Scientist: The target is a DSBA-like thioredoxin domain-containing protein from an unclassified Phenylobacterium: MSDEPKEPLELTYYSDVLCVFAYASEVKLKALQEAHGRHLKITRRICDSFGDTAKKIGEGWREKGGWEGYADHVSEIADRFDHIALHGDVWRKVRPASSYSAHLLLKALEVAGADEQRLGNAAWALREAFFAGAADIGRWDVQRDVLRNAGIQLDAAEAAIGDGRAFAALAADLTAAEEQKIEGSPSFVLPDDRQKLYGDVGFRILDTNVRERLRRPEAGEPAWC

The starting design is a 63-residue minibinder: MLDEIFDKVIKQFNPEIFKVILRELGIEFLEETIVNLALFNGGEIPEEEEIKKLAQRIIDYYK

Predicted starting complex, target first:
Amino acid sequence: MSDEPKEPLELTYYSDVLCVFAYASEVKLKALQEAHGRHLKITRRICDSFGDTAKKIGEGWREKGGWEGYADHVSEIADRFDHIALHGDVWRKVRPASSYSAHLLLKALEVAGADEQRLGNAAWALREAFFAGAADIGRWDVQRDVLRNAGIQLDAAEAAIGDGRAFAALAADLTAAEEQKIEGSPSFVLPDDRQKLYGDVGFRILDTNVRERLRRPEAGEPAWC
Amino acid sequence: MLDEIFDKVIKQFNPEIFKVILRELGIEFLEETIVNLALFNGGEIPEEEEIKKLAQRIIDYYK
Repeated sequence: MSDEPKEPLELTYYSDVLCVFAYASEVKLKALQEAHGRHLKITRRICDSFGDTAKKIGEGWREKGGWEGYADHVSEIADRFDHIALHGDVWRKVRPASSYSAHLLLKALEVAGADEQRLGNAAWALREAFFAGAADIGRWDVQRDVLRNAGIQLDAAEAAIGDGRAFAALAADLTAAEEQKIEGSPSFVLPDDRQKLYGDVGFRILDTNVRERLRRPEAGEPAWC
Repeated sequence: MLDEIFDKVIKQFNPEIFKVILRELGIEFLEETIVNLALFNGGEIPEEEEIKKLAQRIIDYYK
């Protein structure tokens, strides 16, 4: 019946769950997958941008208004988008200490067998709870409530945390981000030459990158394939 | 900060794909990219004249 399928083009999306640019960009991953179907494989990986928010924001933004300055900056970024909501307390009053435990839970879902759509839904639920709802998703109890309310079962993921597999998976992502020299969240990594697109890259730019790489004059197949 | 944006753009685009994107989307994609990277770096949006100069500098780099 079928020949061996062609390898899909791989796109790796590195992000931190507390990153407003990644929050704004999530819709583009779904749109890209829908536009390209089985020809595109999107893999989500974690990179560290908000692992220590007191250092990154409290200290790192001290000369730019500290937490309030960063909250204003995030608000200005969010205001450029029509499709996302931002609660006024984000970073102003609600200041998650770290993204690491939420990332651990997402990796736990992955090693427990969640597919890309379920992982995307879990990541989205966490981002929306923080950015739109001002929930402190750095807290374990908040993360668990958010995912359960989204219909995501956690027993297998919690087992993967307890036996160390989720920690190993998170460590692998962080190592990969360092090895690939990921400079921030989000990053769209295309195969072969370390081409990386940083920040909230426009959908048409992403789509053009995918389409040009899928075009294969040397593949020996007609262009209509 | 403008040099940092330049460096990030040069690292991000394969030359062949850059030329396709510039042809299909026009210089406006590059100006939007400059604004987004300025914000990504935690800075202010550059003056329009500086954005246009940086965009042309990037185009000249790719020829």

Where does it sit?

Colleague: It covers a target helix bearing Ile205 and Thr208, loops around Ser185 and Tyr198, and a helical patch including Phe21 and His73. All structures and effects on binding here are computed, not measured. Each design is built on and compared with the best so far, the reference.

Scientist: Binder Ile21 packs against target Ile205 and Thr208. What would you expect I21D to do to binding?

Colleague: Probably weaken it. Aspartate hydrogen-bonds to Thr208 but leaves Ile205, suggesting that a polar bond cannot replace nonpolar packing here.

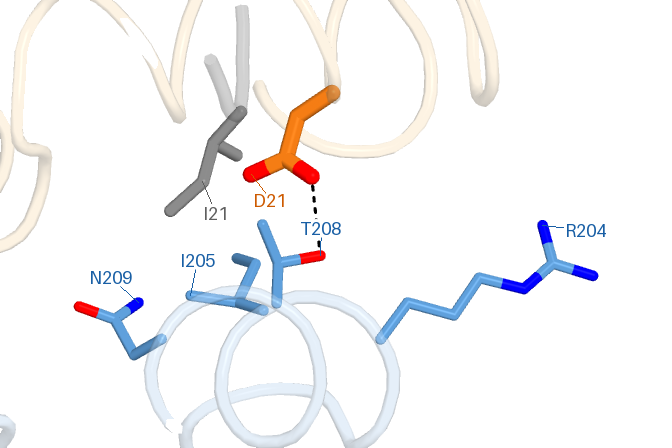
I21D near target Ile205 and Thr208, with the old side chain gray, the new one orange and target residues blue. Dashes in these pictures mark polar contacts in a single prediction; the text counts only contacts that most of the models share.

Scientist: Binder Asn36 hydrogen-bonds to the backbone of target Asp200. Is N36V harmful or helpful?

Colleague: Harmful, by prediction. The binder has no reliable placement, perhaps because valine's side chain cannot make that bond.

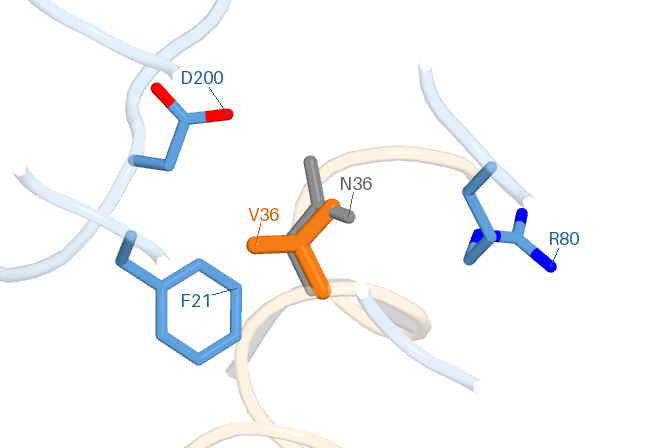
N36V with target Phe21, Arg80 and Asp200.

Scientist: Binder Lys8 forms a salt bridge with target Glu183. Sort K8E: stronger binder, weaker binder, or no change.

Colleague: A stronger binder, as modelled, and the new reference. The bridge goes and glutamate only grazes target Tyr198, so the contacts don't explain the gain.

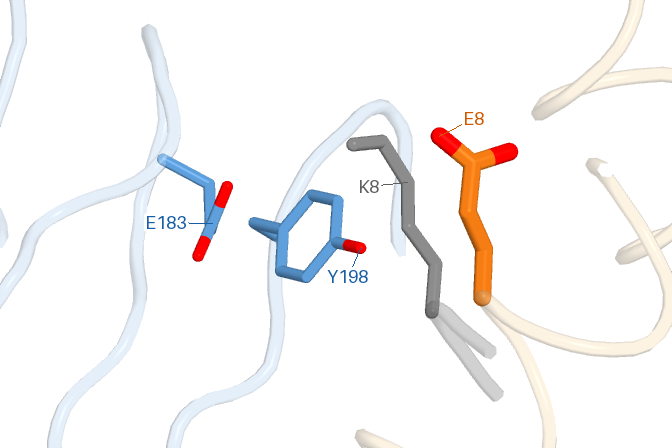
K8E with target Glu183 and Tyr198.

Scientist: I only have budget for improvements. Does L25V qualify, where the leucine rests on target Arg204 and Ile205?

Colleague: It doesn't; predicted binding is about flat, so leucine stays. Valine keeps only Arg204, to which the backbone of binder Glu24 now bonds, possibly compensating.

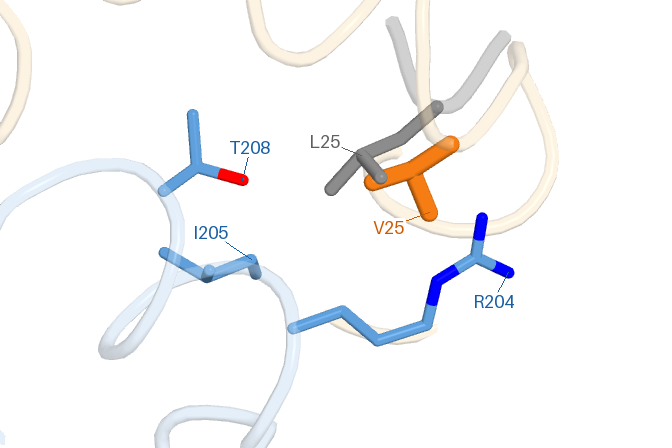
L25V with target Arg204 and Ile205.

Scientist: Binder Gly43, in a loop, brushes target His73. What should G43Y do to binding?

Colleague: Probably weaken it greatly. Tyrosine finds no lasting partner, binder Gly42 loses its backbone bond to target Lys64, and binder Leu39 leaves target Ile77. The bulky ring may distort the loop.

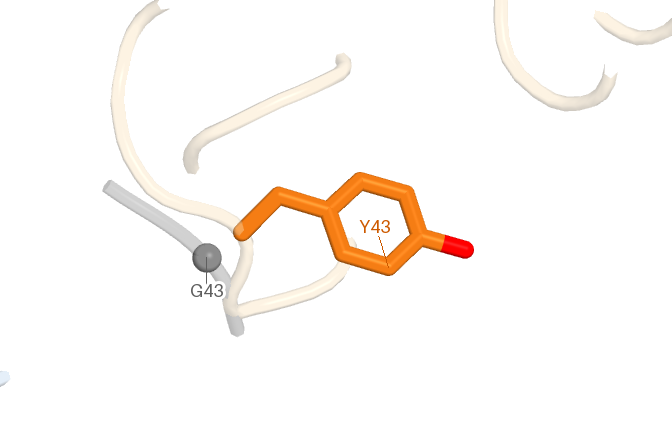
G43Y, with no target residue close enough to draw.

Scientist: Next door, binder Glu44 has no stable target contact. Does E44K harm or help?

Colleague: Neither; it is predicted to be roughly neutral and isn't kept. Lysine also stays unengaged, which may be why the charge matters little.

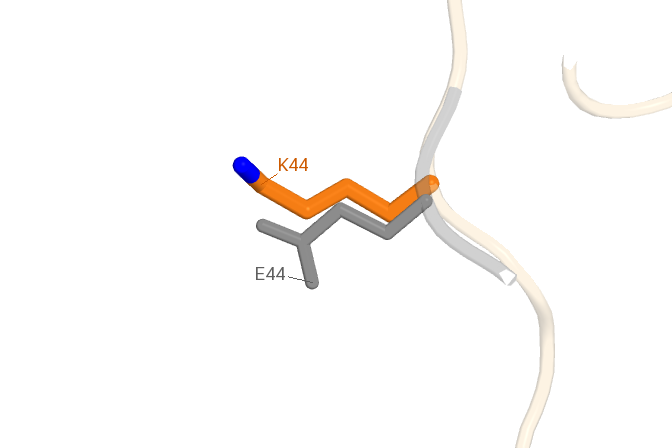
E44K, with no target residue within drawing range.

Scientist: Binder Ile17, on helix 2, lightly touches target Gln195 and Asn209. Is I17N stronger, weaker or unchanged?

Colleague: Far weaker, as computed, although asparagine packs and hydrogen-bonds with Gln195. The position seems to prefer a nonpolar side chain, which sheds water more cheaply.

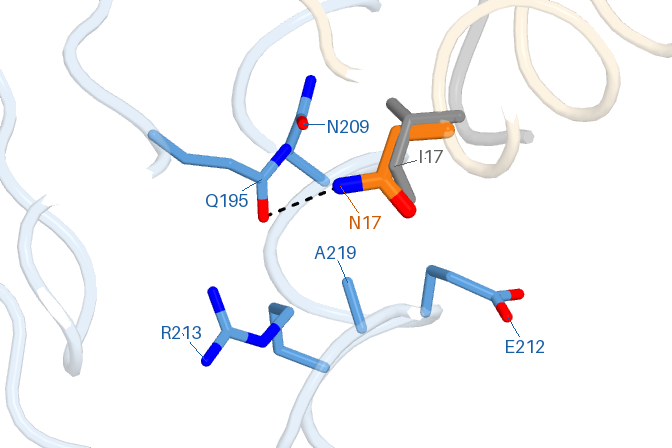
I17N with target Gln195, Asn209 and Glu212.

Scientist: Binder Gln12 lies against target Leu197 and Tyr198, bonding to the latter's backbone. Is Q12H worth my budget?

Colleague: No; expected binding falls sharply, and no dependable pose emerges. Histidine's ring may lack the reach and flexibility to make that bond.

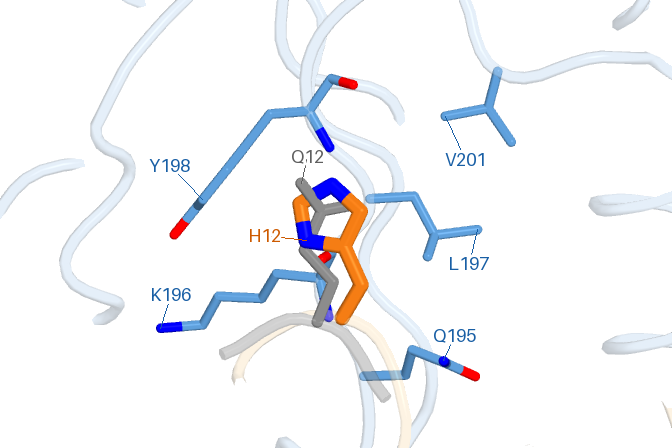
Q12H with target Lys196, Leu197 and Tyr198.

Scientist: Binder Glu16 and Glu24 form salt bridges with target Arg216 and Arg211 respectively, and Glu24 sits near target Glu212. What do you expect from E16Q with E24K?

Colleague: Probably much weaker binding. The glutamine meets target Trp224 and the lysine pairs with Glu212. These apparently don't repay the lost arginine bridges, though neither substitution can be blamed alone.

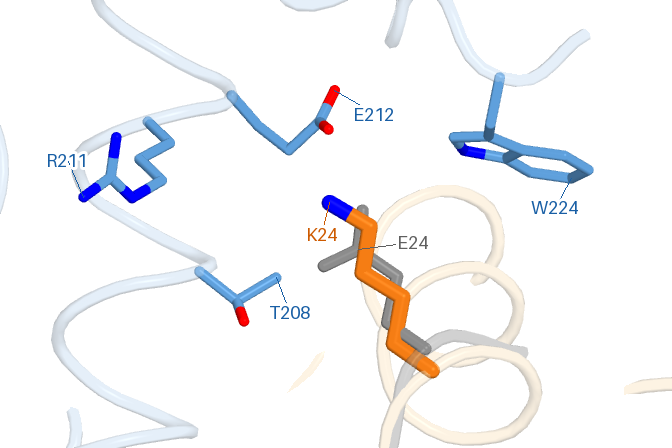
E24K with target Arg211, Glu212 and Trp224.

Scientist: Binder Leu39 nestles among target Phe21, His73, Ile77 and Arg80, its backbone bonding to His73. Is L39I harmful or helpful?

Colleague: Very harmful, by prediction, leaving the placement uncertain. Isoleucine branches nearer the backbone, so this pocket may select for shape as well as hydrophobicity.

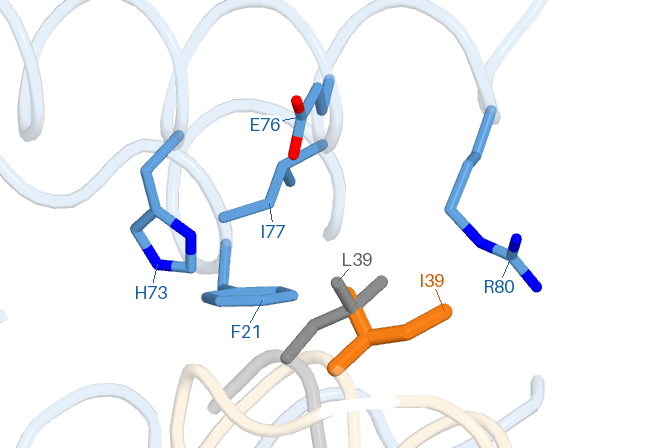
L39I with target Phe21, His73, Ile77 and Arg80.

Scientist: Binder Phe13 touches target Leu197 and Ile205, binder Glu16 pairs with target Arg216, and binder Leu25 covers target Arg204 and Ile205. Which bin takes F13P, E16G and L25F together?

Colleague: Much weaker predicted binder, with no trustworthy pose. Proline removes an aromatic contact, glycine may loosen helix 2, and phenylalanine may crowd its neighbors, but the effects can't be separated.

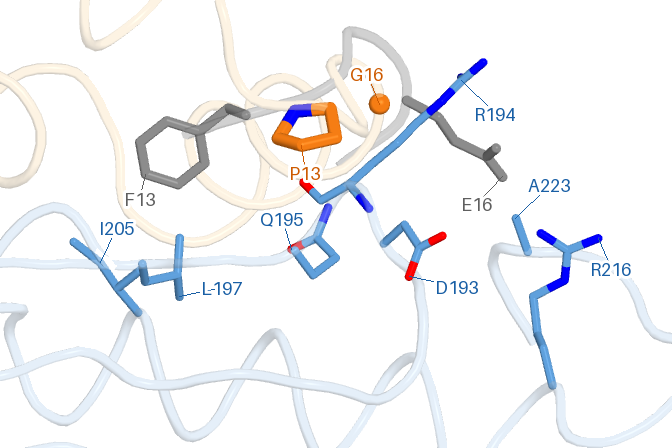
F13P and E16G laid onto the earlier design's pose, near target Leu197, Ile205 and Arg216.

Scientist: Binder Lys11 skims target Tyr198, binder Ile17 skims target Gln195 and Asn209, and binder Ile21 sits on target Ile205 and Thr208. Do K11E, I17M and I21L together qualify for my budget?

Colleague: They qualify; predicted binding goes up, making this the reference. Glutamate packs and hydrogen-bonds with Tyr198 despite nearby target Glu183, methionine lies on target Asn209 and Glu212, and leucine keeps isoleucine's partners. Fuller contact may explain it, but the credit belongs to the set.

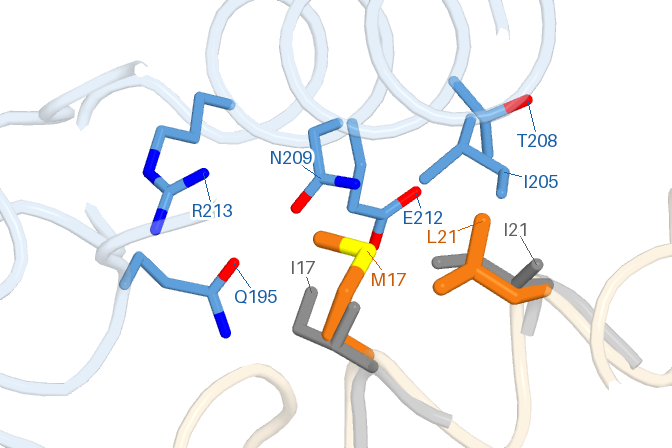
I21L and I17M with target Ile205, Thr208, Asn209 and Glu212.

Scientist: Binder Asn36 bonds to target Asp200, binder Phe40 contacts target Phe21, Gly184, Tyr198 and Gly199, and binder Gly43 brushes target His73. What would N36M, F40V and G43P do to binding?

Colleague: Probably weaken it. Proline reaches target Trp61, but methionine loses the Asp200 bond, valine misses both target glycines, and binder Gly42 releases target Lys64. Any of these losses could contribute.

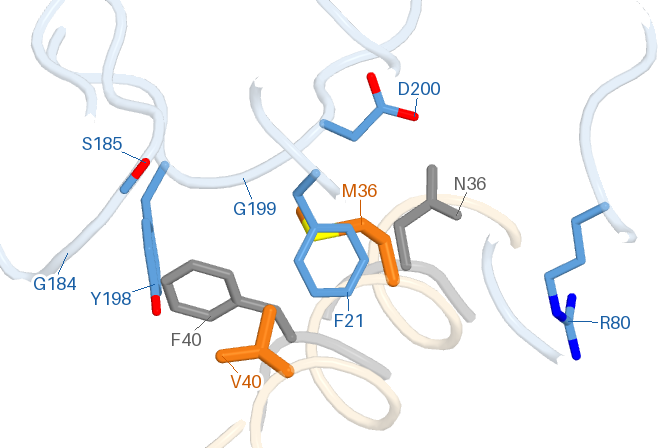
F40V and N36M with target Phe21, Tyr198, Gly199 and Asp200.

Scientist: Take that same Phe40, plus binder Gln12, which touches target Gln195, Leu197 and Tyr198. Is Q12K with F40Y harmful or helpful?

Colleague: Helpful, as modelled, and both enter the reference. Binder Lys12 bonds to the backbones of target Lys196 and Tyr198. Tyrosine keeps most of the ring's packing and bonds to the backbone of target Ser185. The added hydrogen bonds plausibly help, though neither substitution is isolated.

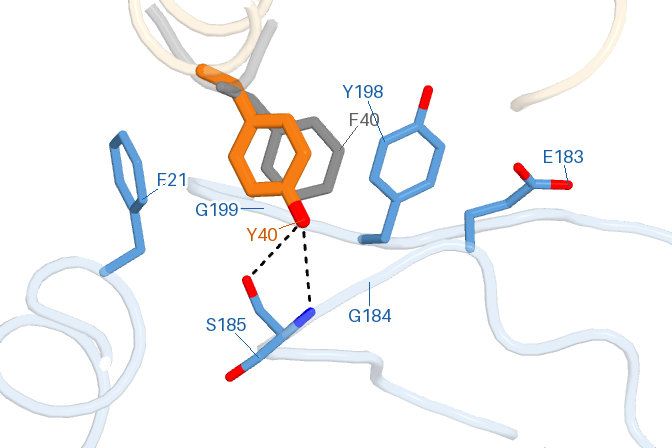
F40Y with target Phe21, Ser185, Tyr198 and Gly199.

Scientist: Binder Lys12 now holds that target backbone, while binder Leu25 still covers target Arg204 and Ile205. Is K12D with L25V stronger, weaker or unchanged?

Colleague: Far weaker, by prediction. Aspartate keeps none of lysine's bonds, linking only through its backbone to target Gln195, and valine leaves Ile205. Since L25V alone is about neutral in an earlier reference, suspicion falls on aspartate, whose short side chain cannot donate hydrogen bonds.

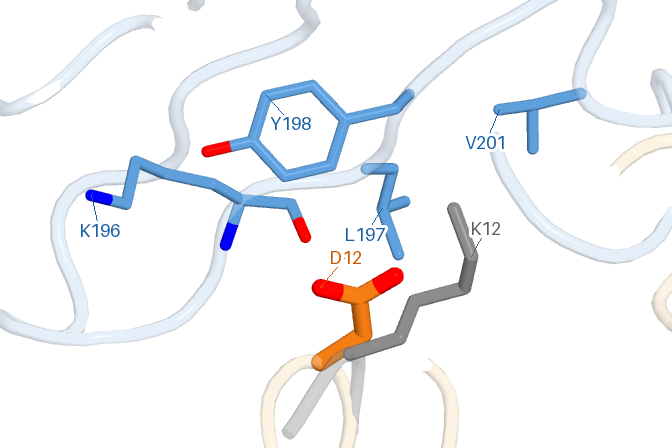
K12D with target Lys196, Leu197 and Tyr198.

Scientist: Binder Val20 leans on target Glu212, binder Phe29 on target Ile205, and binder Glu32 has no consistent partner. Do V20A, F29W and E32F together merit the expense?

Colleague: They don't; computed binding drops steeply, with no convincing pose. Lost packing or crowding by the larger rings could be responsible.

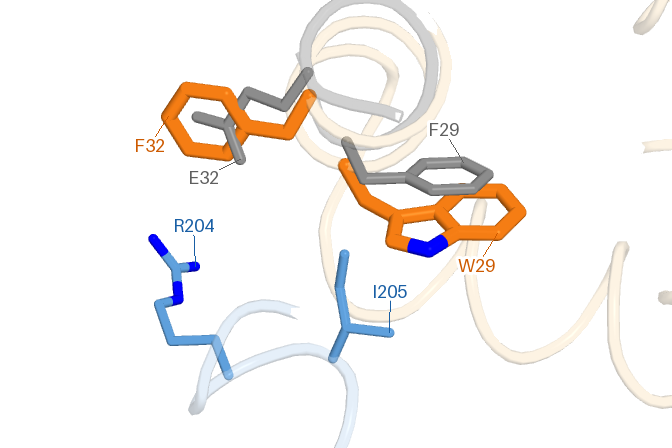
F29W and E32F with target Arg204 and Ile205.

Scientist: Binder Leu21 packs against target Ile205 and Thr208. What do you expect L21A to do to binding?

Colleague: Probably weaken it greatly. Alanine keeps only Ile205, and binder Lys12 trades its bonds to the target backbone for a salt bridge with target Glu183. Losing bulk here seems to shift the binder.

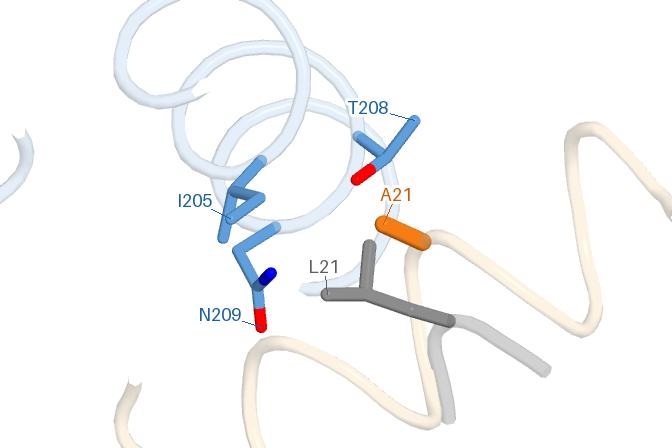
L21A with target Ile205, Thr208 and Asn209.

Scientist: Which design is best overall?

Colleague: The one carrying K8E, K11E, Q12K, I17M, I21L and F40Y. It has a confidently modelled interface and is predicted to bind far better than the start: MLDEIFDEVIEKFNPEMFKVLLRELGIEFLEETIVNLALYNGGEIPEEEEIKKLAQRIIDYYK

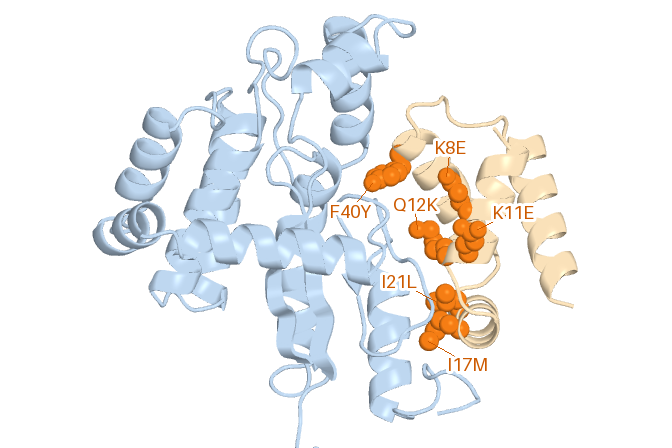
The final complex, with the target pale blue, the binder pale orange and side chains that differ from the start as orange spheres.

Scientist: So what does this target want from a binder?

Colleague: The predictions favor sizeable nonpolar side chains at binder positions 17 and 21, against the target helix from Ile205 to Glu212, with binder Phe13 and Phe29 packing nearby. They favor hydrogen-bond donors that reach the target's loop backbone: a long, flexible one at binder position 12, asparagine at 36 and tyrosine at 40. Leucine suits 39, and glycine 43. Glutamate is preferred at 8 for unclear reasons, while 25 tolerates valine and 44 lysine.

They disfavor aspartate or alanine at 21, asparagine at 17, histidine or aspartate at 12, valine at 36, isoleucine at 39 and tyrosine at 43. Keeping binder Glu16 and Glu24 looks prudent, though that, like several of these preferences, rests on substitutions made together.